# Minibinder substitutions against a Borrelia DUF3996 protein

Target, a DUF3996 domain-containing protein from Borrelia (possibly a single domain): METKSNPYSFAAGIGTGNPLVNILISIPYIDIDFGYGGFLHFKSENFHPYILIGIDLIFKQQIGNSLIVGGGFGIGADWSQANLTAPGTTKPSPYERIGIATRLPISIEYKIIKNLSLGLKICSTVGSTIFLTKPKIVFEGMRFKFFAIGFIRVFM

Starting minibinder, 67 residues: GKKFLIIIRKPDGDIIIAIVEEDEIEFHLQAIDSDAEERYYNPEDNYLYMKDKDGNEKKVFVELKEL

The predicted pose of the binder on its target:
Amino acid sequence: METKSNPYSFAAGIGTGNPLVNILISIPYIDIDFGYGGFLHFKSENFHPYILIGIDLIFKQQIGNSLIVGGGFGIGADWSQANLTAPGTTKPSPYERIGIATRLPISIEYKIIKNLSLGLKICSTVGSTIFLTKPKIVFEGMRFKFFAIGFIRVFM
Amino acid sequence: GKKFLIIIRKPDGDIIIAIVEEDEIEFHLQAIDSDAEERYYNPEDNYLYMKDKDGNEKKVFVELKEL
């Protein structure tokens, strides 16, 4: 069975899952993922924006003509907002939540034709977040979070 | 003040582990789902029961232990 490292020099894709909407950029050894989840709440009064950026050092191998597998390590940051009543206050306010995390990505993709693939990327993360509450911030602690994205990708 | 260990296991697979101040506990429970209007924590089964304004119910595992 034939294998090949770095099966493409540049790729771009779109995906869905968790986060809901994703743009995926790839070059050799590096994936850059942009995620947005604000559309998950269609309730009339409650919009909960969520933005994720991930940068992965990822090692990809093409197995045979069609199968590409990847694994690596990365760093991510996320931002979201919710209406919360801060400790020591009585009025709810829209507070921001900012997180940073390490990422363990795994990907599999299948070349449908020579420059187009369909795939799945999963990412286990561990990190921490803070709430930018007033008068003082609140530390959330350790957060374990799981992402899963189905995608289509074009490459050169 | 008193400190508590909180462990939250959400249905989507997210896990939060923190040491929190006693006066921050309510905020951490609220942050699990900011859309919930009613919250009740049952220490016998370690579940936070929540109901939104439309009457939809859910529960989330929460372990809360004084240190």
């Amino acid at each position: 069975m034939e294998t090949k490292s770095n099966p493409y020099s540049f790729a771009a894709g779109i995906g869905t899952g968790n986060p809901l909407v994703n743009i995926l950029i790839s070059i050799p050894y590096i994936d850059i993922d942009f995620g947005y989840g604000g559309f998950l709440h269609f309730k009339s009064e409650n919009f909960h924006p969520y933005i994720l950026i991930g940068i992965d050092l990822i090692f990809k191998q093409q197995i045979g003509n069609s199968l590409i597998v990847g694994g690596g390590f990365g760093i991510g940051a996320d931002w979201s907002q919710a209406n919360l009543t801060a400790p020591g206050t009585t009025k709810p306010s829209p507070y921001e939540r900012i997180g940073i995390a390490t990422r363990l990505p795994i990907s599999i993709e299948y070349k449908i034709i020579k420059n187009l693939s369909l795939g799945l990327k999963i990412c286990s993360t561990v990190g921490s977040t803070i709430f930018l509450t007033k008068p003082k911030i609140v530390f959330e602690g350790m957060r374990f979070k799981f992402f899963a994205i189905g995608f289509i990708r074009v490459f050169m | 003040g008193k400190k508590f260990l909180i462990i939250i296991r959400k249905p989507d697979g997210d896990i939060i582990i923190a040491i929190v101040e006693e006066d921050e506990i309510e905020f951490h429970l609220q942050a699990i789902d900011s859309d919930a209007e009613e919250r009740y924590y049952n220490p016998e089964d370690n579940y936070l029961y929540m109901k939104d304004k439309d009457g939809n119910e859910k529960k989330v595992f929460v372990e809360l232990k004084e240190l």

The binder's second strand pairs with the target backbone at Met142 and Phe144. Its helix rests against a largely nonpolar target patch including Leu84, Pro87, Phe131 and Val138, while its loops approach target Glu45, Asn46 and His48.

All structures and outcomes here are computed, and none has been checked by experiment. Each mutant is built on, and compared with, the baseline: the best binder so far.

## Mutant 1

Does p.Asp52Pro weaken the interaction with the target?

Prediction: No, it is essentially unaffected. Neither aspartate nor proline makes lasting target contact from this spot in the binder's fourth strand. The starting design remains the baseline.

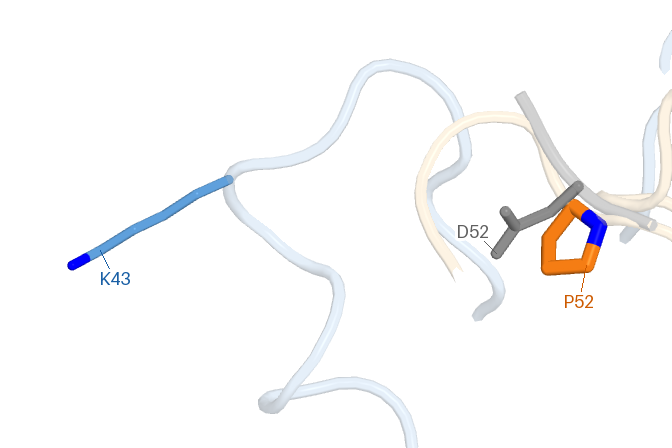
Substitution p.Asp52Pro, with the old side chain gray, the new one orange and target Lys43 blue. Dashes in these pictures mark polar contacts in a single prediction; the description keeps to bonds found in a majority of the models.

## Mutant 2

Does p.Gln30Tyr make this binder stickier?

Prediction: No, less sticky, so Gln30 stays. This helix glutamine lies against target Leu84 and Thr85 and hydrogen-bonds to the Thr85 backbone. Tyrosine keeps only Leu84, and binder Phe27 loses target Thr85, Ala86 and Pro87. The bulky ring may displace that loop, a cost that new contact between binder Ser34 and target Asn83 apparently cannot repay.

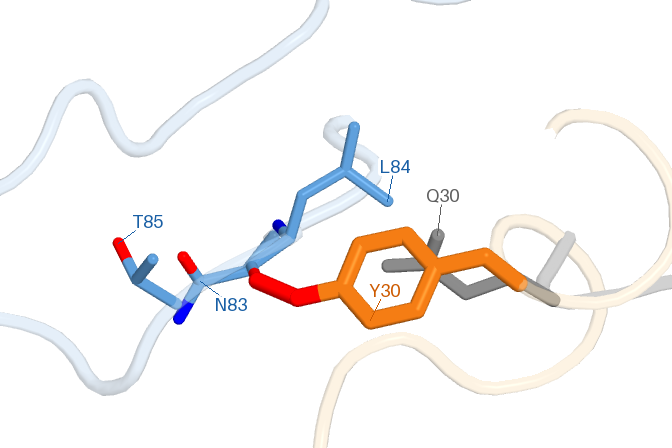
Substitution p.Gln30Tyr with target Asn83, Leu84 and Thr85.

## Mutant 3

In what direction, if any, would p.Ile16Thr + p.His28Tyr move binding?

Prediction: Downward, and the pair is dropped. On the pairing strand, threonine keeps isoleucine's contact with target Glu140 but loses Arg143. On the helix, tyrosine preserves histidine's hydrogen bond to the target Phe139 backbone and adds packing against Val138 and Glu140. Either substitution could be responsible.

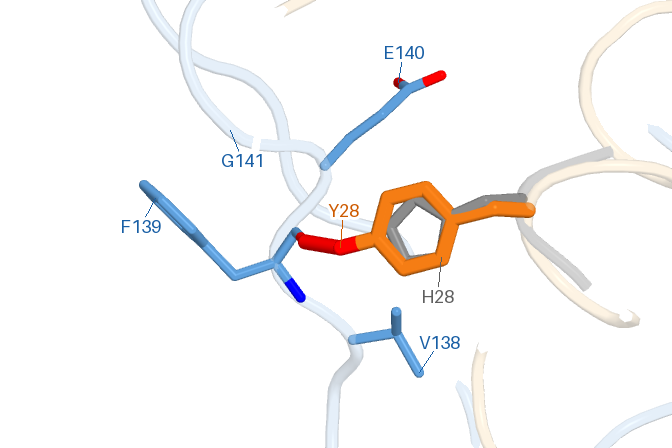
Substitution p.His28Tyr with target Val138, Phe139 and Glu140.

## Mutant 4

Would the p.Ile17Tyr mutant bind more weakly than the baseline, or more strongly?

Prediction: Probably neither, so Ile17 stays. Both residues pair with target Met142 through the backbone, which needs no particular side chain. The ring also reaches target Phe144, without evident benefit.

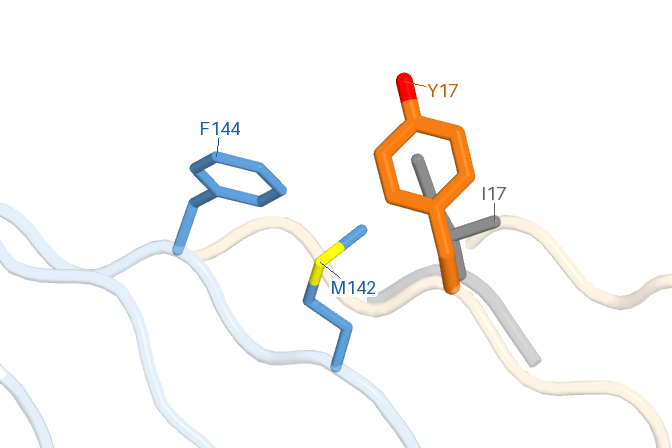
Substitution p.Ile17Tyr with target Met142 and Phe144.

## Mutant 5

What's the binding verdict on p.Asp14Asn?

Prediction: No real change, and the baseline stands. Asparagine still rests against target Lys145 from the pairing strand but gives up aspartate's salt bridge to it. That bridge seems dispensable, perhaps because water competes for the charges.

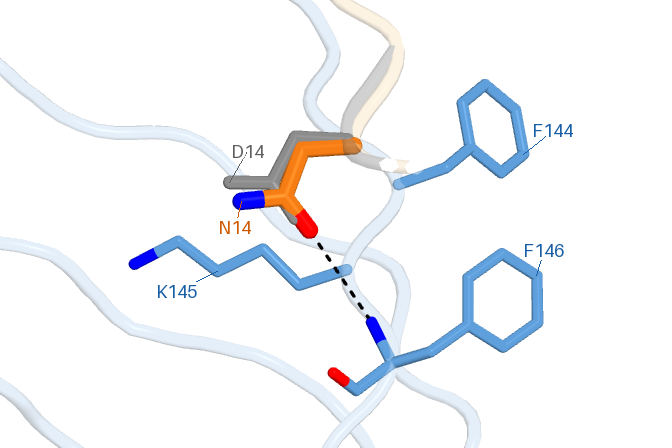
Substitution p.Asp14Asn with target Phe144, Lys145 and Phe146.

## Mutant 6

Does p.His28Ile + p.Asp52Tyr improve or worsen binding?

Prediction: Neither; it looks neutral and is not kept. Binder position 28 trades its hydrogen bond to the target Phe139 backbone for packing against Glu140, while position 52 stays out of contact. The hydrogen bond appears replaceable.

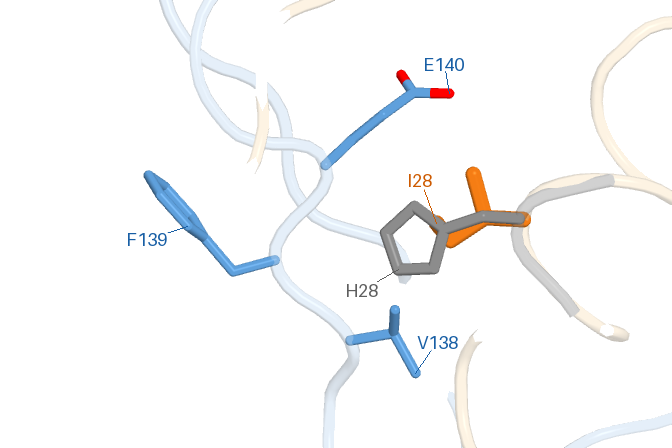
Substitution p.His28Ile with target Val138, Phe139 and Glu140.

## Mutant 7

Does p.Asp35Ser weaken the interaction?

Prediction: No, it is essentially unaffected, and Asp35 stays. This loop aspartate touches target Asn46 and hydrogen-bonds to His48, whereas serine only grazes Asn46. Those polar contacts seem to contribute little.

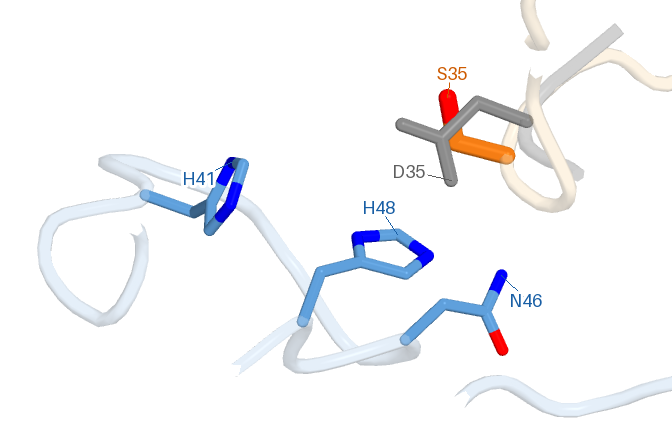
Substitution p.Asp35Ser with target His41, Asn46 and His48.

## Mutant 8

Does p.Glu24Asp make this binder stickier?

Prediction: Yes, stickier, and this becomes the baseline. The helix glutamate only brushes target Pro87, Lys136 and Val138, but aspartate forms a salt bridge with Lys136. The shorter, less flexible side chain plausibly holds its charge in a better place. The gain comes even though binder Ala31 loses contact with target Leu84.

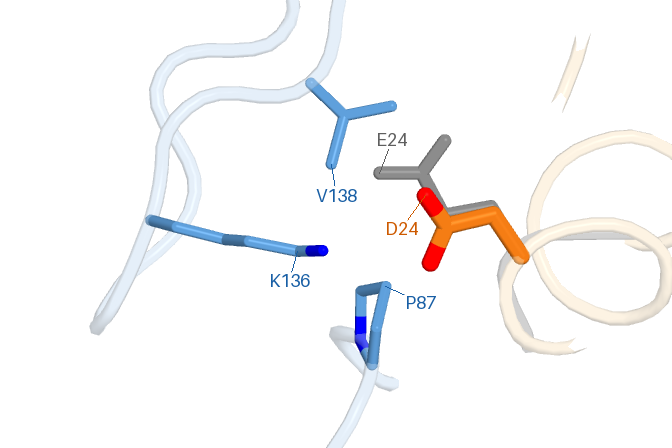
Substitution p.Glu24Asp with target Pro87, Lys136 and Val138.

## Mutant 9

In what direction, if any, would p.Asp14Tyr + p.Asp33Ser move binding?

Prediction: Sharply downward, so both are discarded. In the baseline, binder Asp14 bridges to target Lys145, and binder loop residue Asp33 has no lasting target partner. The mutant cannot be placed reliably on the target, so its contacts are unknown. Since asparagine is tolerated at position 14, losing that charge alone is an unlikely explanation.

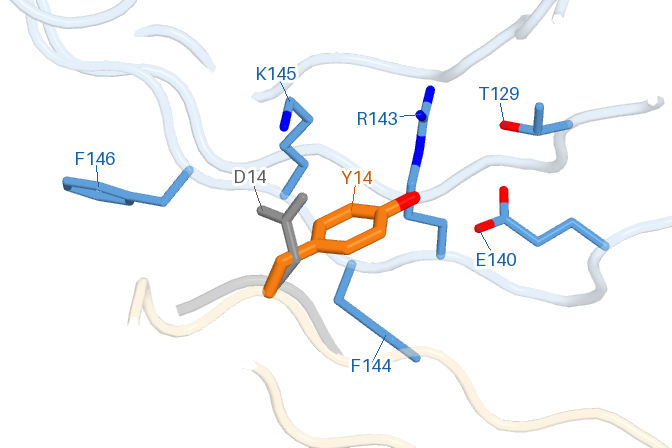
Substitution p.Asp14Tyr, overlaid on the baseline's pose, with target Glu140, Arg143 and Lys145.

## Mutant 10

Would the p.Asp33Gly + p.Asp52Leu mutant bind more weakly than the baseline, or more strongly?

Prediction: Much more weakly, most likely, and it is dropped. Neither position holds the target before or after. Elsewhere, binder Phe27 loses target Thr85 and binder Lys53 loses its salt bridge to target Glu45, while binder Ser34 gains target Asn83. Position 52 tolerates other substitutions, so a disturbed loop around position 33 is a plausible but unproven cause.

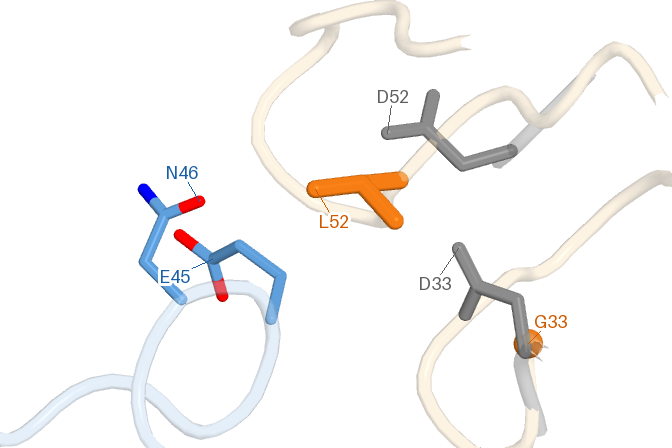
Substitutions p.Asp33Gly + p.Asp52Leu with target Glu45 and Asn46.

## Mutant 11

What's the binding verdict on p.Ile15Ala + p.His28Asn?

Prediction: Unfavorable, with much weaker binding; the baseline stands. Alanine keeps the backbone pairing and contact with target Phe144 but offers less nonpolar surface. Asparagine scarcely reaches target Glu140, against which binder His28 rests in this baseline. Thinner packing at either site may outweigh the gains, which include a salt bridge from binder Asp14 to target Arg143. Binder Lys10 also nears that arginine and may repel it.

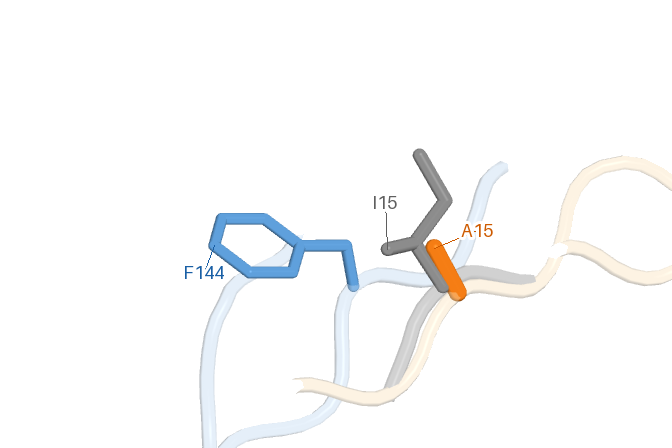
Substitution p.Ile15Ala with target Phe144.

## Mutant 12

Does p.Ile15Phe + p.Ser34Glu improve or worsen binding?

Prediction: It worsens binding and is not kept. Phenylalanine retains isoleucine's backbone bond and packing with target Phe144. Where the loop serine only skims the target, glutamate lies against His48 and Ala82 and hydrogen-bonds to His48 and the Asn83 backbone. These richer contacts do not explain the decline.

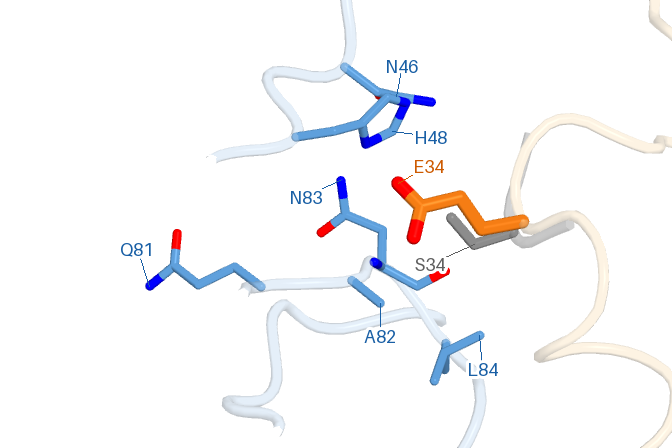
Substitution p.Ser34Glu with target His48, Ala82 and Asn83.

## Mutant 13

Does p.Asp14Pro weaken the interaction?

Prediction: Yes, greatly, so Asp14 stays. Proline touches target Arg143 and Lys145 but forms no salt bridge. Asparagine loses that bridge harmlessly, so the likelier problem is proline's constrained backbone and missing amide hydrogen, which could distort the pairing strand.

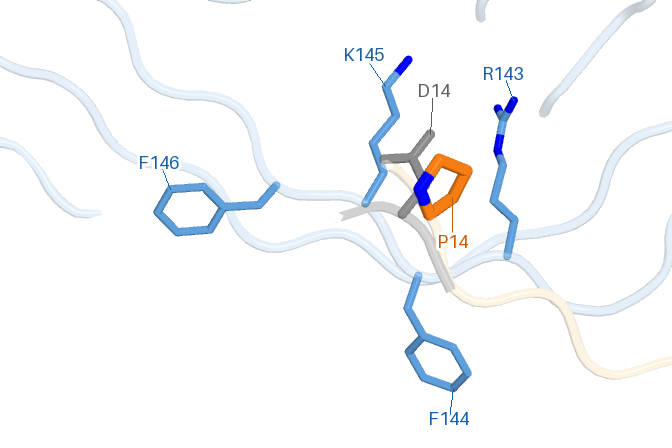
Substitution p.Asp14Pro with target Arg143, Phe144 and Lys145.

## Mutant 14

Does p.His28Tyr alone make this binder stickier?

Prediction: No, far less sticky, and His28 stays. Histidine rests against target Glu140; tyrosine adds Val138 and Phe139, with a hydrogen bond to the latter's backbone. The contacts do not account for the loss. Since isoleucine appears tolerated, tyrosine may simply be too large, and it may also contribute to mutant 3's decline.

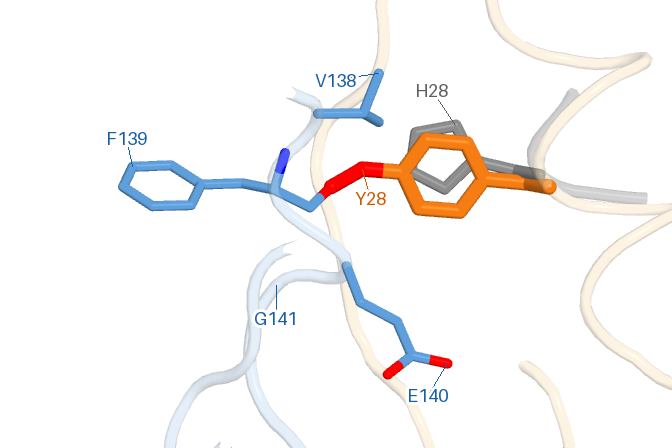
Substitution p.His28Tyr with target Val138, Phe139 and Glu140.

## Mutant 15

In what direction, if any, would p.Phe27Met move binding?

Prediction: Downward, so Phe27 stays. From the helix, its ring spans target Leu84, Thr85, Ala86, Pro87, Phe131, Thr133 and Val138. Methionine retains only Leu84, Pro87 and Val138. A slim, flexible chain probably fills this pocket less well, and new hydrogen bonds from binder His28 and Gln30 do not appear to compensate.

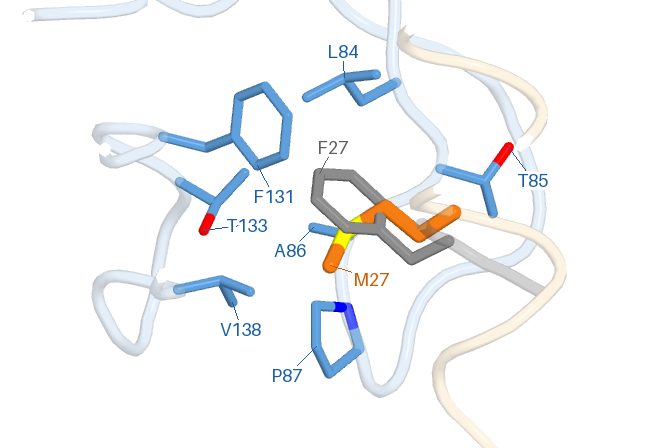
Substitution p.Phe27Met with target Leu84, Pro87, Phe131 and Val138.

## Mutant 16

Would the p.Ile17Arg + p.Asp52Ser mutant bind more weakly than the baseline, or more strongly?

Prediction: More weakly, most likely; neither substitution is kept. Binder position 17 still pairs with target Met142, position 52 remains uninvolved, and binder Ala31 regains target Leu84, so the contacts offer no explanation. Arginine's charge may suit these nonpolar surroundings less than isoleucine or tyrosine does, but its effect is not isolated.

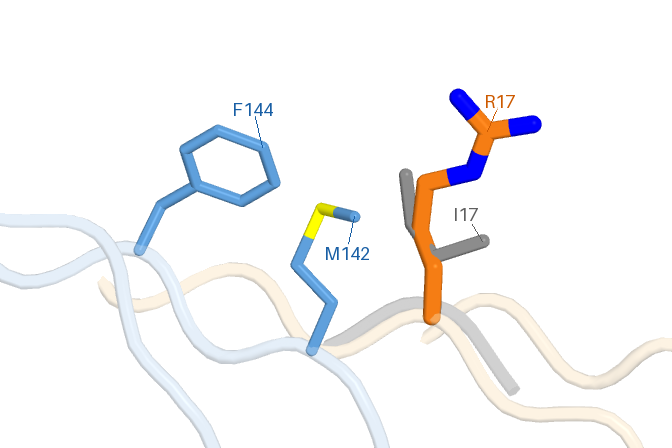
Substitution p.Ile17Arg with target Met142 and Phe144.

## Mutant 17

What's the binding verdict on p.Ala18Gly?

Prediction: Favorable, with stronger binding, and this becomes the baseline. Both residues make only glancing contact with target Glu140 and Gly141, leaving the gain unexplained. Removing the methyl group might let the paired strands settle together more comfortably.

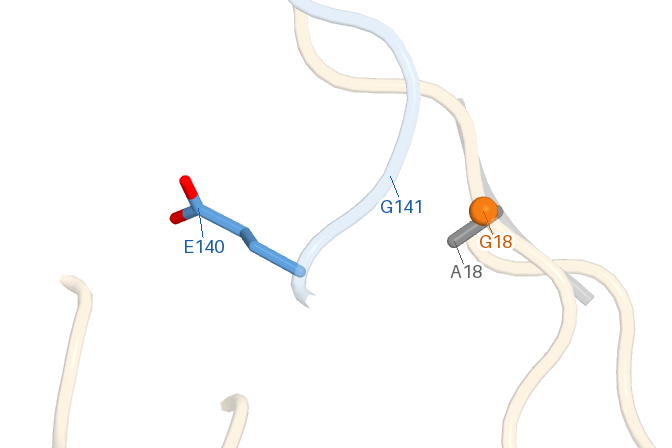
Substitution p.Ala18Gly with target Glu140 and Gly141.

## Mutant 18

Does p.Ala31Gly + p.Ile32Tyr improve or worsen binding?

Prediction: It worsens binding greatly and is discarded. Alanine's packing against target Phe131 gives way to a hydrogen bond from the glycine backbone to target Arg97. Tyrosine just grazes that arginine, where isoleucine has no lasting target contact. Lost nonpolar packing or a less stable helix could be responsible, though the substitutions cannot be separated.

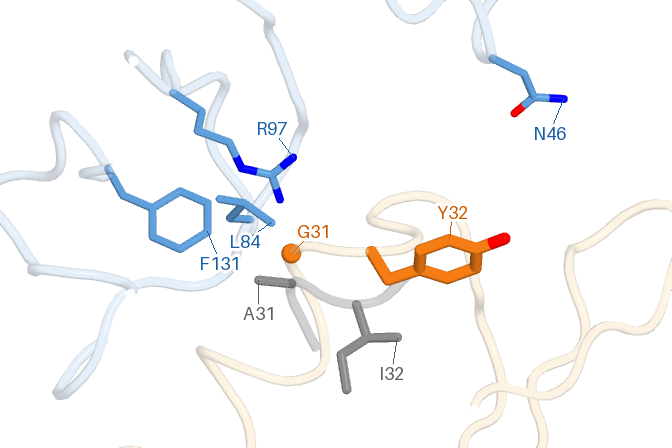
Substitutions p.Ala31Gly + p.Ile32Tyr with target Leu84, Arg97 and Phe131.

## Mutant 19

Does p.Asp14Glu + p.Asp35Asn weaken the interaction?

Prediction: No, it tightens, and both join the baseline. Glutamate keeps the salt bridge to target Lys145, adds another to Arg97 and lies against Arg143, although it also nears the target's like-charged Glu140. Asparagine loses the hydrogen bond to target His48 and only brushes Asn46. Glutamate's longer reach is a plausible explanation, but neither substitution is tested alone.

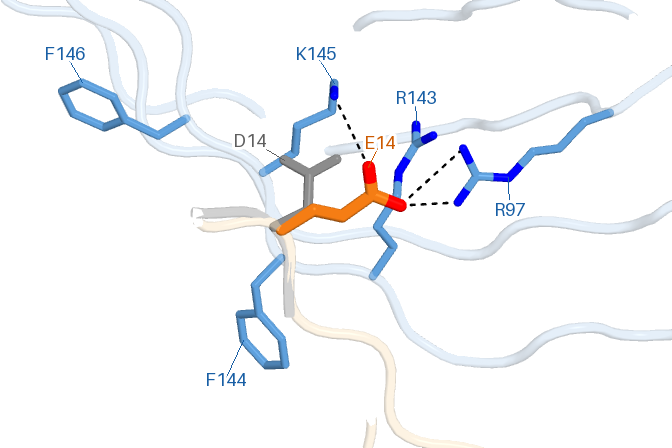
Substitution p.Asp14Glu with target Arg97, Arg143 and Lys145.

## The final design and what the target wants

The best design carries p.Asp14Glu + p.Ala18Gly + p.Glu24Asp + p.Asp35Asn and is predicted to bind far better than the start.

Final sequence: GKKFLIIIRKPDGEIIIGIVEEDDIEFHLQAIDSNAEERYYNPEDNYLYMKDKDGNEKKVFVELKEL

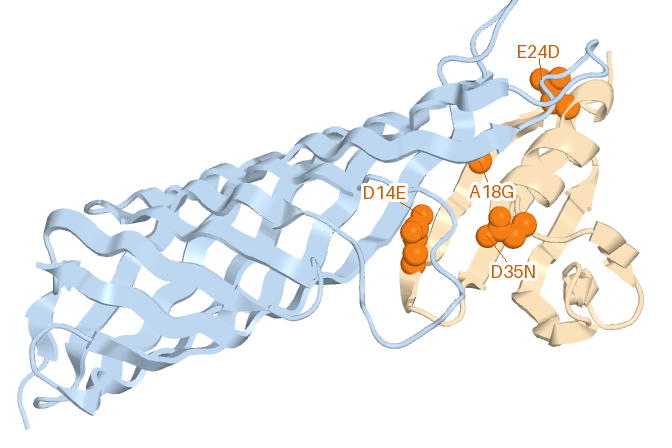
The final complex, with the target pale blue, the binder pale orange and side chains that differ from the start as orange spheres.

The predictions favor a binder strand that pairs with target Phe144 and Met142 through binder positions 15 and 17. Isoleucine serves well at positions 15 to 17, tyrosine is tolerated at 17, and glycine is preferred to alanine at 18.

On the binder's helix, they favor a broad aromatic ring at 27 to fill the nonpolar pocket, glutamine at 30 to bond to the target Thr85 backbone, and a short acid at 24 to meet target Lys136. The best design also keeps Ala31 against target Phe131 and, together with Asn35, carries a longer acid at 14 that reaches target Arg97 and Lys145. Binder positions 35 and 52 appear permissive.

The predictions disfavor proline at binder position 14, methionine at 27 and tyrosine at 28 or 30. Paired substitutions suggest, less certainly, avoiding arginine at 17, glycine at 31 and replacement of Ile15 or Asp33. Extra contacts alone are a poor guide to predicted binding, which seems to depend more on side-chain fit and on preserving the binder's shape.